# Editing a minibinder against a Nonomuraea SIS domain-containing protein

Target, a SIS domain-containing protein from Nonomuraea (possibly one domain of it): MAIETWPADPATPADPGRRGAIRATAQAIGAARRTVVIGCGGGSGPARVLGHLGLTLGHDVRLALGSTTAQAVQVSQLQAGDCLVVVHLWRLVRGLRGLTRLGRERGATVCVLTDLRSSPLADEAHHLIVTPVEGFRGGPSRAAMVADVHAVLAELTPTGSPGDGQPHRYVPS

Starting binder, 81 residues: MVDLSKKKQRIDDLPGGMIIISIFSDNDDDDLVQVRGEVDKDDNLTAIVYYDTPESEKSATVTLRYNKDLIEQIEKAVNSL

Predicted structure:
């Protein structure tokens, strides 16, 4: 199978398609009344970064890091105008496809961050960010995915800003 | 004993010889097999094979031949876990 190659430069994205997906994900979160972020296993770290800092910027971002059942309750409450962000890092955790599909069926905008270009989660995604794989012998590329999370956060507009149409820069607290 | 020949497969060929193979059913409750590894210039795939079921999670490091019989080799590796 031939696969499109993306540059591995998470601090300075060089691929316009990847930057477009990052901007679209940020726009989906910024426009949503509520965003639920699902992370399991290795994906829980990047998910926590997104959830905590998204909330710091004033967006209603809720983490779904519990059991599949607890995650399903949170996802089942989504509706049109909401956003679901699914972080798939390394293994495809059981139930994650079903949760992603449920969010789609509930009318949420589905954004997927993954290290697997052919992830089955892509079938449900409105926006797909594929993190470049930097090391396959030592485990998942968590640092690269966190860099993609920071790129999304940099495009988010803080709530309460005047709304000049420009994303406000993420500022670490 | 698993039979991987009829399960849905997705394969990523990535720069540097990195290969990711995912094998799973069409529903969320079935087993997942994932292979992550590197193919060298002689078509040897050094990889970790992951096999996840509702009852267990198993894995092993294996060396496979990157050829048309790869799924059969993965199946044999999984059935040896």

The site consists largely of target loops, which offer hydrophobic side chains (Trp90, Leu116, Val133, Phe136) among arginines (Arg91, Arg94, Arg117). The binder faces them with four strands. All structures and binding outcomes here are computed from models of the complex, not measured.

Each variant is compared with the parent sequence, meaning the best design up to that point.

## The binder's sheet

What does D12E, a longer acid in strand 1, do?

Prediction: The variant ranks about the same, so the parent sequence stays. Like Asp12, binder Glu12 lies against target Leu116, Arg117 and Ser118 and hydrogen-bonds to the latter two. Either length seems to fit.

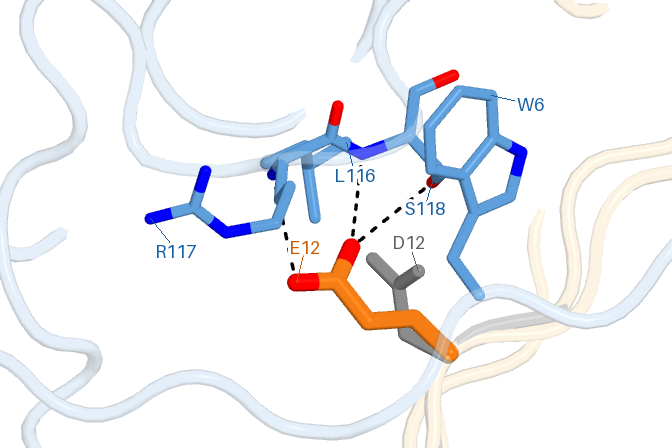
D12E near target Trp6, Leu116, Arg117 and Ser118, with the old binder overlaid on the new pose, the old side chain gray, the new one orange and target residues blue. Only one of the repeated predictions is pictured each time, with dashes for its possible hydrogen bonds; the text goes by what most predictions agree on, which may be fewer bonds.

How does Y50E, in strand 4, fare?

Prediction: It is predicted to bind worse and is dropped. Binder Tyr50 rests on target Trp90 and Arg91 and hydrogen-bonds to Trp90. The variant cannot be placed reliably, so its contacts are unknown, but losing the ring's broad surface is a plausible cost.

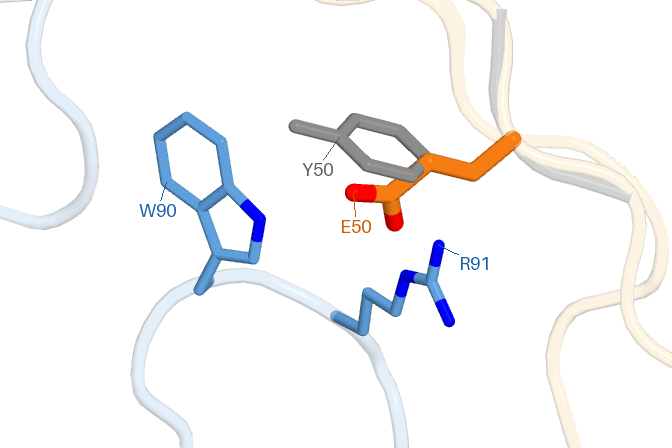
Y50E overlaid on the earlier design's pose, with target Trp90 and Arg91.

What happens with S22M, in strand 2?

Prediction: Computed binding goes up sharply, and this becomes the parent sequence. Binder Ser22 only grazes target Leu116, whereas Met22 nestles against Leu92, Leu116 and Pro120. A long, flexible, nonpolar side chain probably fills space that serine leaves empty. Binder Asp28 also gains a salt bridge to target Arg101.

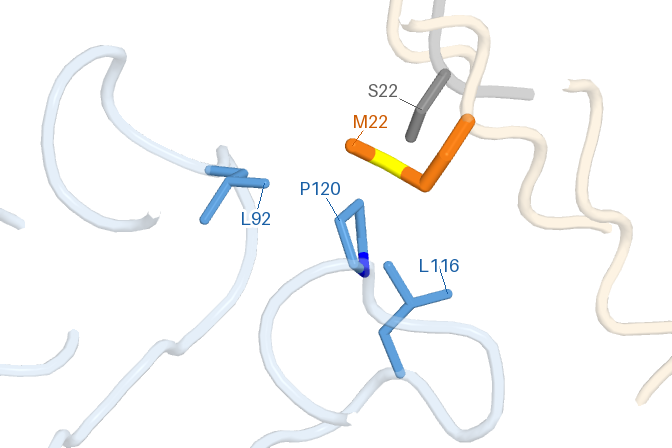
S22M with target Leu92, Leu116 and Pro120.

How does D12P, a proline in strand 1, compare?

Prediction: It ranks worse and is set aside. Binder Pro12 touches target Ile3 instead of the Leu116 to Ser118 loop. The pose shifts, and binder Arg10 loses its salt bridge to target Asp123. Proline's side chain cannot hydrogen-bond as aspartate and glutamate do, which likely releases the loop.

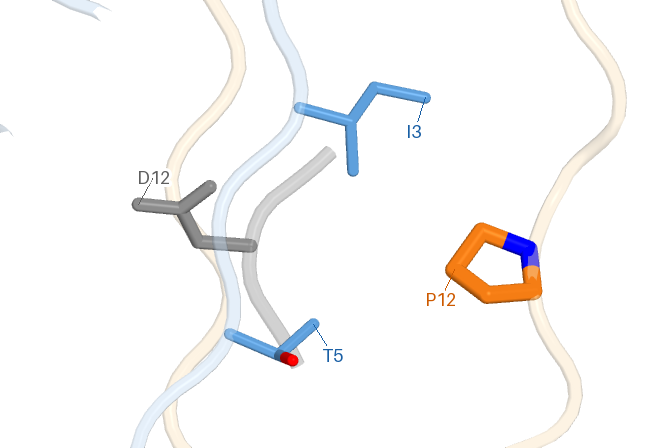
D12P with target Ile3 and Thr5, the old binder overlaid on the new pose.

What follows from D52L, which removes a charge from strand 4?

Prediction: Computed binding goes down steeply, so Asp52 stays. That binder aspartate forms a salt bridge with target Arg91 and leans on Arg94, while leucine merely brushes Leu92 and Val93. Binder Glu57 pairs with Arg91 instead, apparently without making up the loss.

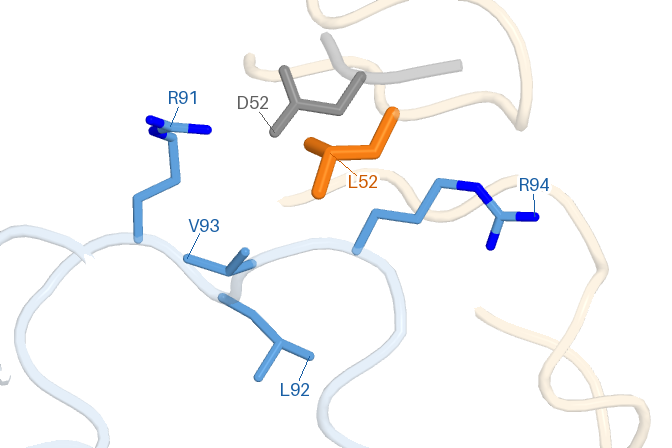
D52L with target Arg91, Leu92, Val93 and Arg94.

## Strands 1 and 2

What does D12E/M18V, one edit in each strand, do?

Prediction: This variant is predicted to bind better, and both edits carry forward. Binder Glu12 keeps the aspartate's contacts. Binder Met18 touches target Val133 and Gly135, but Val18 touches only Gly135. Since D12E alone is neutral in the starting design, valine may be responsible, perhaps because branched side chains favor strands. M18V is not tested alone, however, and the contacts do not explain the gain.

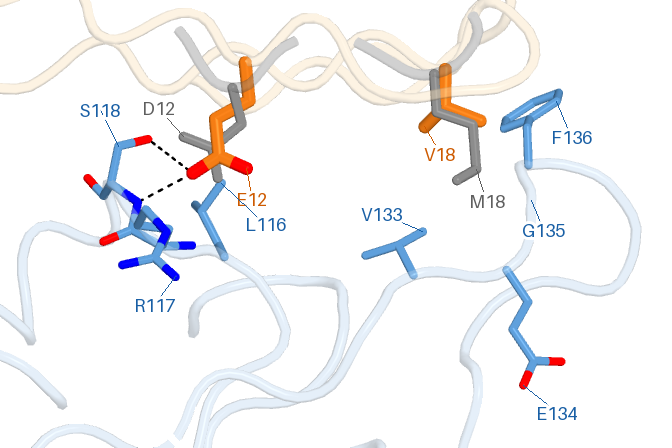
D12E/M18V with target Leu116 to Ser118 and Val133 to Phe136.

How does D13L, in strand 1, fare?

Prediction: It ranks far worse and is not kept. Neither Asp13 nor Leu13 of the binder holds a consistent target contact here, so the effect looks indirect. The pose moves, bringing binder Arg10 near the similarly positive target Arg97. Binder Asp28 loses its salt bridge to Arg97, and binder Met22 leaves target Leu92.

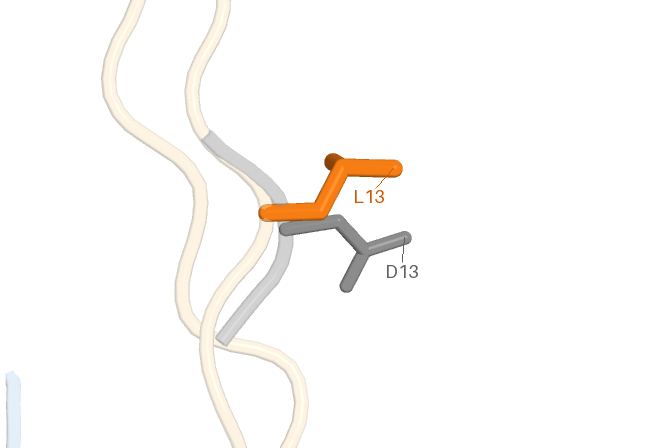
D13L, with no target residue near enough to draw.

What about I20S, a smaller, polar side chain in strand 2?

Prediction: Computed binding goes up, and Ser20 joins the parent sequence. Both side chains touch target Leu116, but contacts change elsewhere. Binder Gln9 gains a backbone hydrogen bond with target Glu4, and binder Arg10 meets target Trp6. Meanwhile, binder Arg36 and Tyr50 lose their bonds to target Asp115 and Trp90, respectively. Less bulk may let strand 1 settle against the target's N-terminal strand.

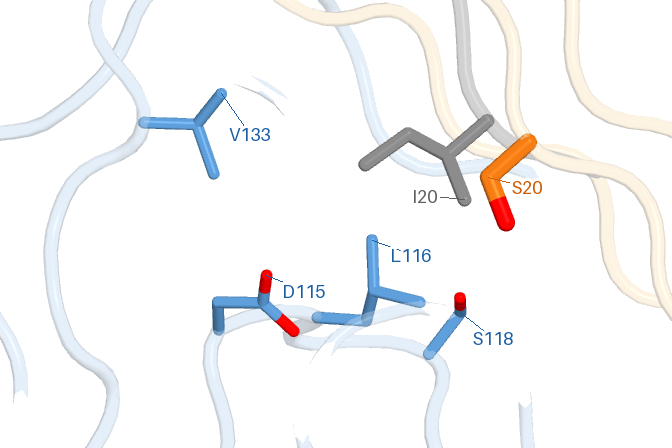
I20S with target Asp115, Leu116, Ser118 and Val133.

## Facing target Trp90 to Arg101

What is the effect of Y50F, which removes a hydroxyl from strand 4?

Prediction: The ranking hardly moves, and Tyr50 stays. In this parent sequence, binder Tyr50 touches target Arg91 and already lacks its hydrogen bond to Trp90. Phe50 lies against both. Taken with Y50E, this suggests that the ring matters more than the hydroxyl.

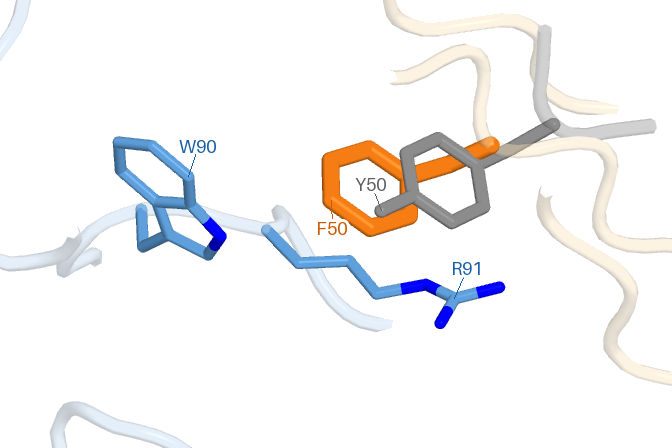
Y50F with target Trp90 and Arg91.

How does D29N, in a binder loop, compare?

Prediction: Computed binding is essentially unchanged, and the edit is left out. Either residue makes a backbone hydrogen bond to target Arg94, which should not require a charged side chain.

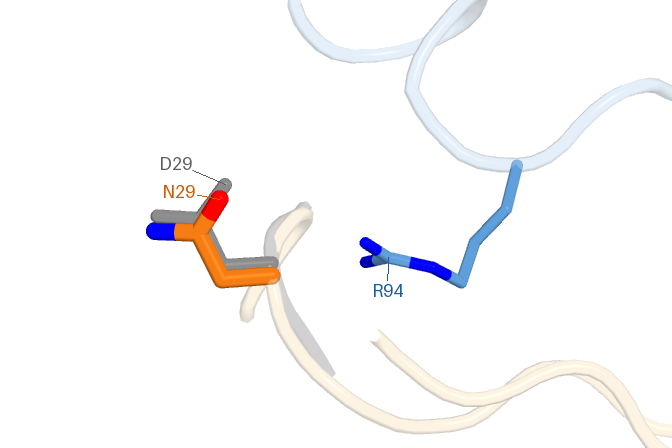
D29N with target Arg94.

And D28W, next door in that loop?

Prediction: It ranks about level, so Asp28 remains. Binder Trp28 still touches target Arg97 and Gly98 but gives up salt bridges to Arg97 and Arg101. New bridges, from binder Asp29 to target Arg94 and binder Arg36 to target Asp115, may compensate.

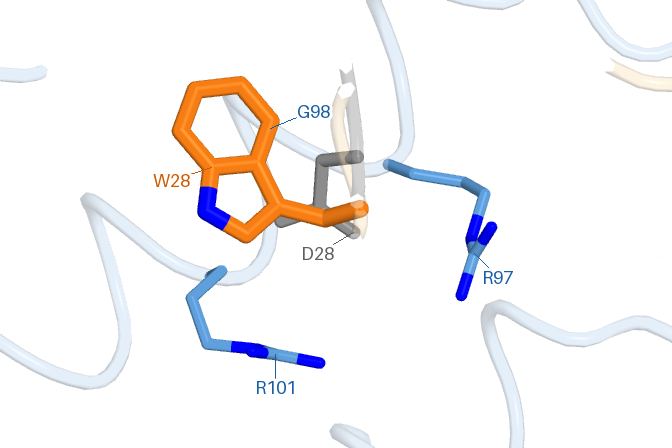
D28W with target Arg97, Gly98 and Arg101.

## Across the four strands

What does D13E/S20I do in strands 1 and 2?

Prediction: The pair is predicted to bind far worse and is discarded. In the parent sequence, binder Asp13 now makes backbone hydrogen bonds with target Trp6 and Arg117 and touches Pro7 and Ala8. Glu13 only skims target Trp6 to Asp9. Binder Ile20 touches target Leu116 as serine does, but reverses a favorable edit. Both changes may contribute, and their shares cannot be separated.

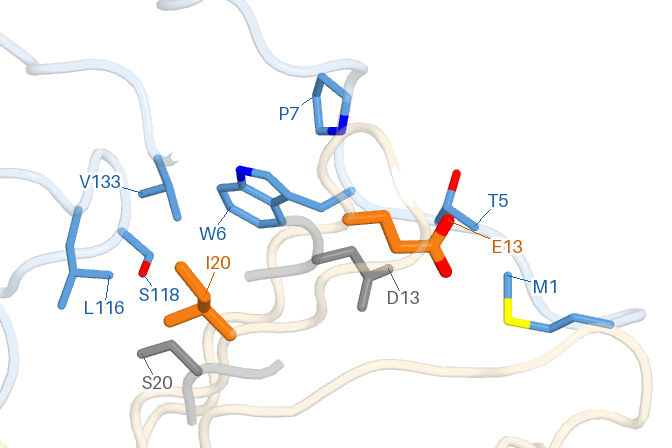
D13E/S20I with target Met1, Thr5, Trp6, Pro7, Leu116, Ser118 and Val133.

How does Q34M, in strand 3, fare?

Prediction: Computed binding goes down by a wide margin, and Gln34 is retained. Both binder side chains lie against target Arg91 and Leu92, but only glutamine hydrogen-bonds to the Leu92 backbone. That bond may help position the sheet, since binder Gln9 also loses its backbone pairing with target Ala2 and Glu4.

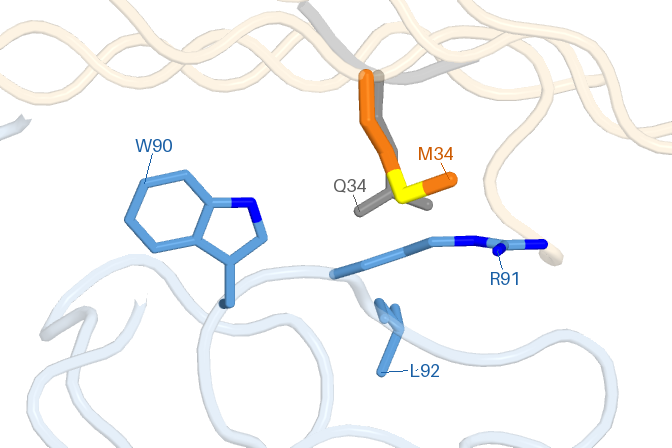
Q34M with target Trp90, Arg91 and Leu92.

What happens when S20Y puts a ring in strand 2?

Prediction: The variant ranks worse, so Ser20 stays. Binder Tyr20 still touches target Leu116, but binder Gln9 comes away from target Ala2, Ile3 and Glu4. Contacts seen with Ile20 return, including the bridge from binder Arg36 to target Asp115. Both larger residues thus seem to hinder strand pairing.

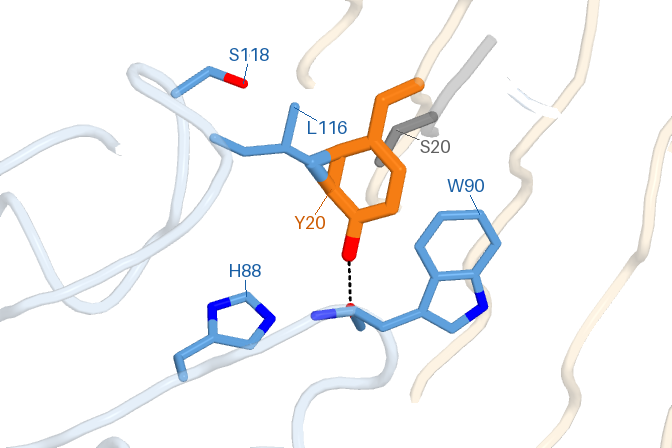
S20Y with target His88, Trp90, Leu116 and Ser118.

What does D52K, a charge reversal in strand 4, do?

Prediction: It is predicted to bind much worse and is dropped. Binder Lys52 hydrogen-bonds to the backbone of target Leu92 but loses the aspartate's bridge to Arg91 and contact with Arg94. Together with D52L, this points to a preference for negative charge beside these arginines.

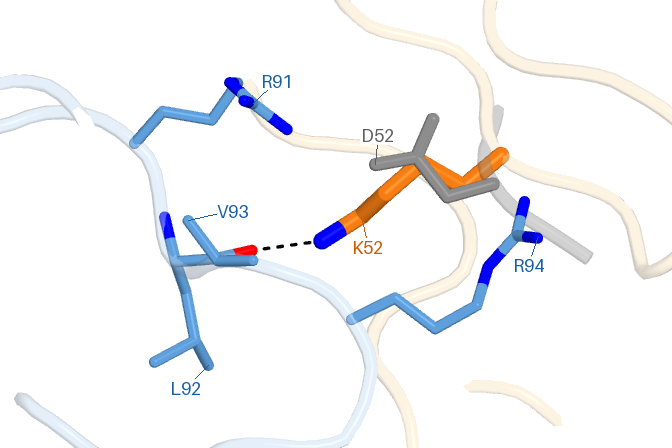
D52K with target Arg91, Leu92, Val93 and Arg94.

## The whole interface

The best design carries D12E/M18V/I20S/S22M and is predicted to bind far better than the start, with a confidently modeled interface.

Its sequence: MVDLSKKKQRIEDLPGGVISIMIFSDNDDDDLVQVRGEVDKDDNLTAIVYYDTPESEKSATVTLRYNKDLIEQIEKAVNSL

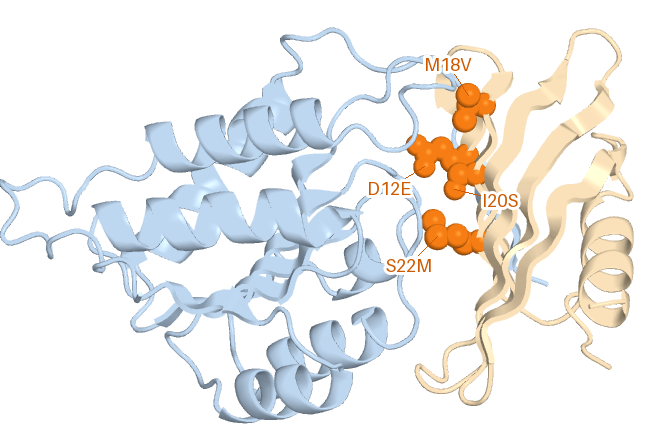
The final complex, with the target pale blue, the binder pale orange and side chains that differ from the start as orange spheres.

The predictions favor a long nonpolar side chain, here methionine, at binder position 22, against target Leu92, Leu116 and Pro120. Around it they favor binder Gln34 for bonding to the target backbone, Asp52 beside target Arg91 and Arg94, and an aromatic ring at binder position 50.

Along the binder's first two strands, they favor either acid at 12, aspartate at 13, probably valine at 18, and a small residue such as serine at 20, which accompanies pairing with the target's N-terminal strand. Binder loop positions 28 and 29 tolerate the edits tried. The choices to avoid in the binder are proline at 12, leucine at 13, bulk at 20, methionine at 34, glutamate at 50, and a nonpolar or positive residue at 52.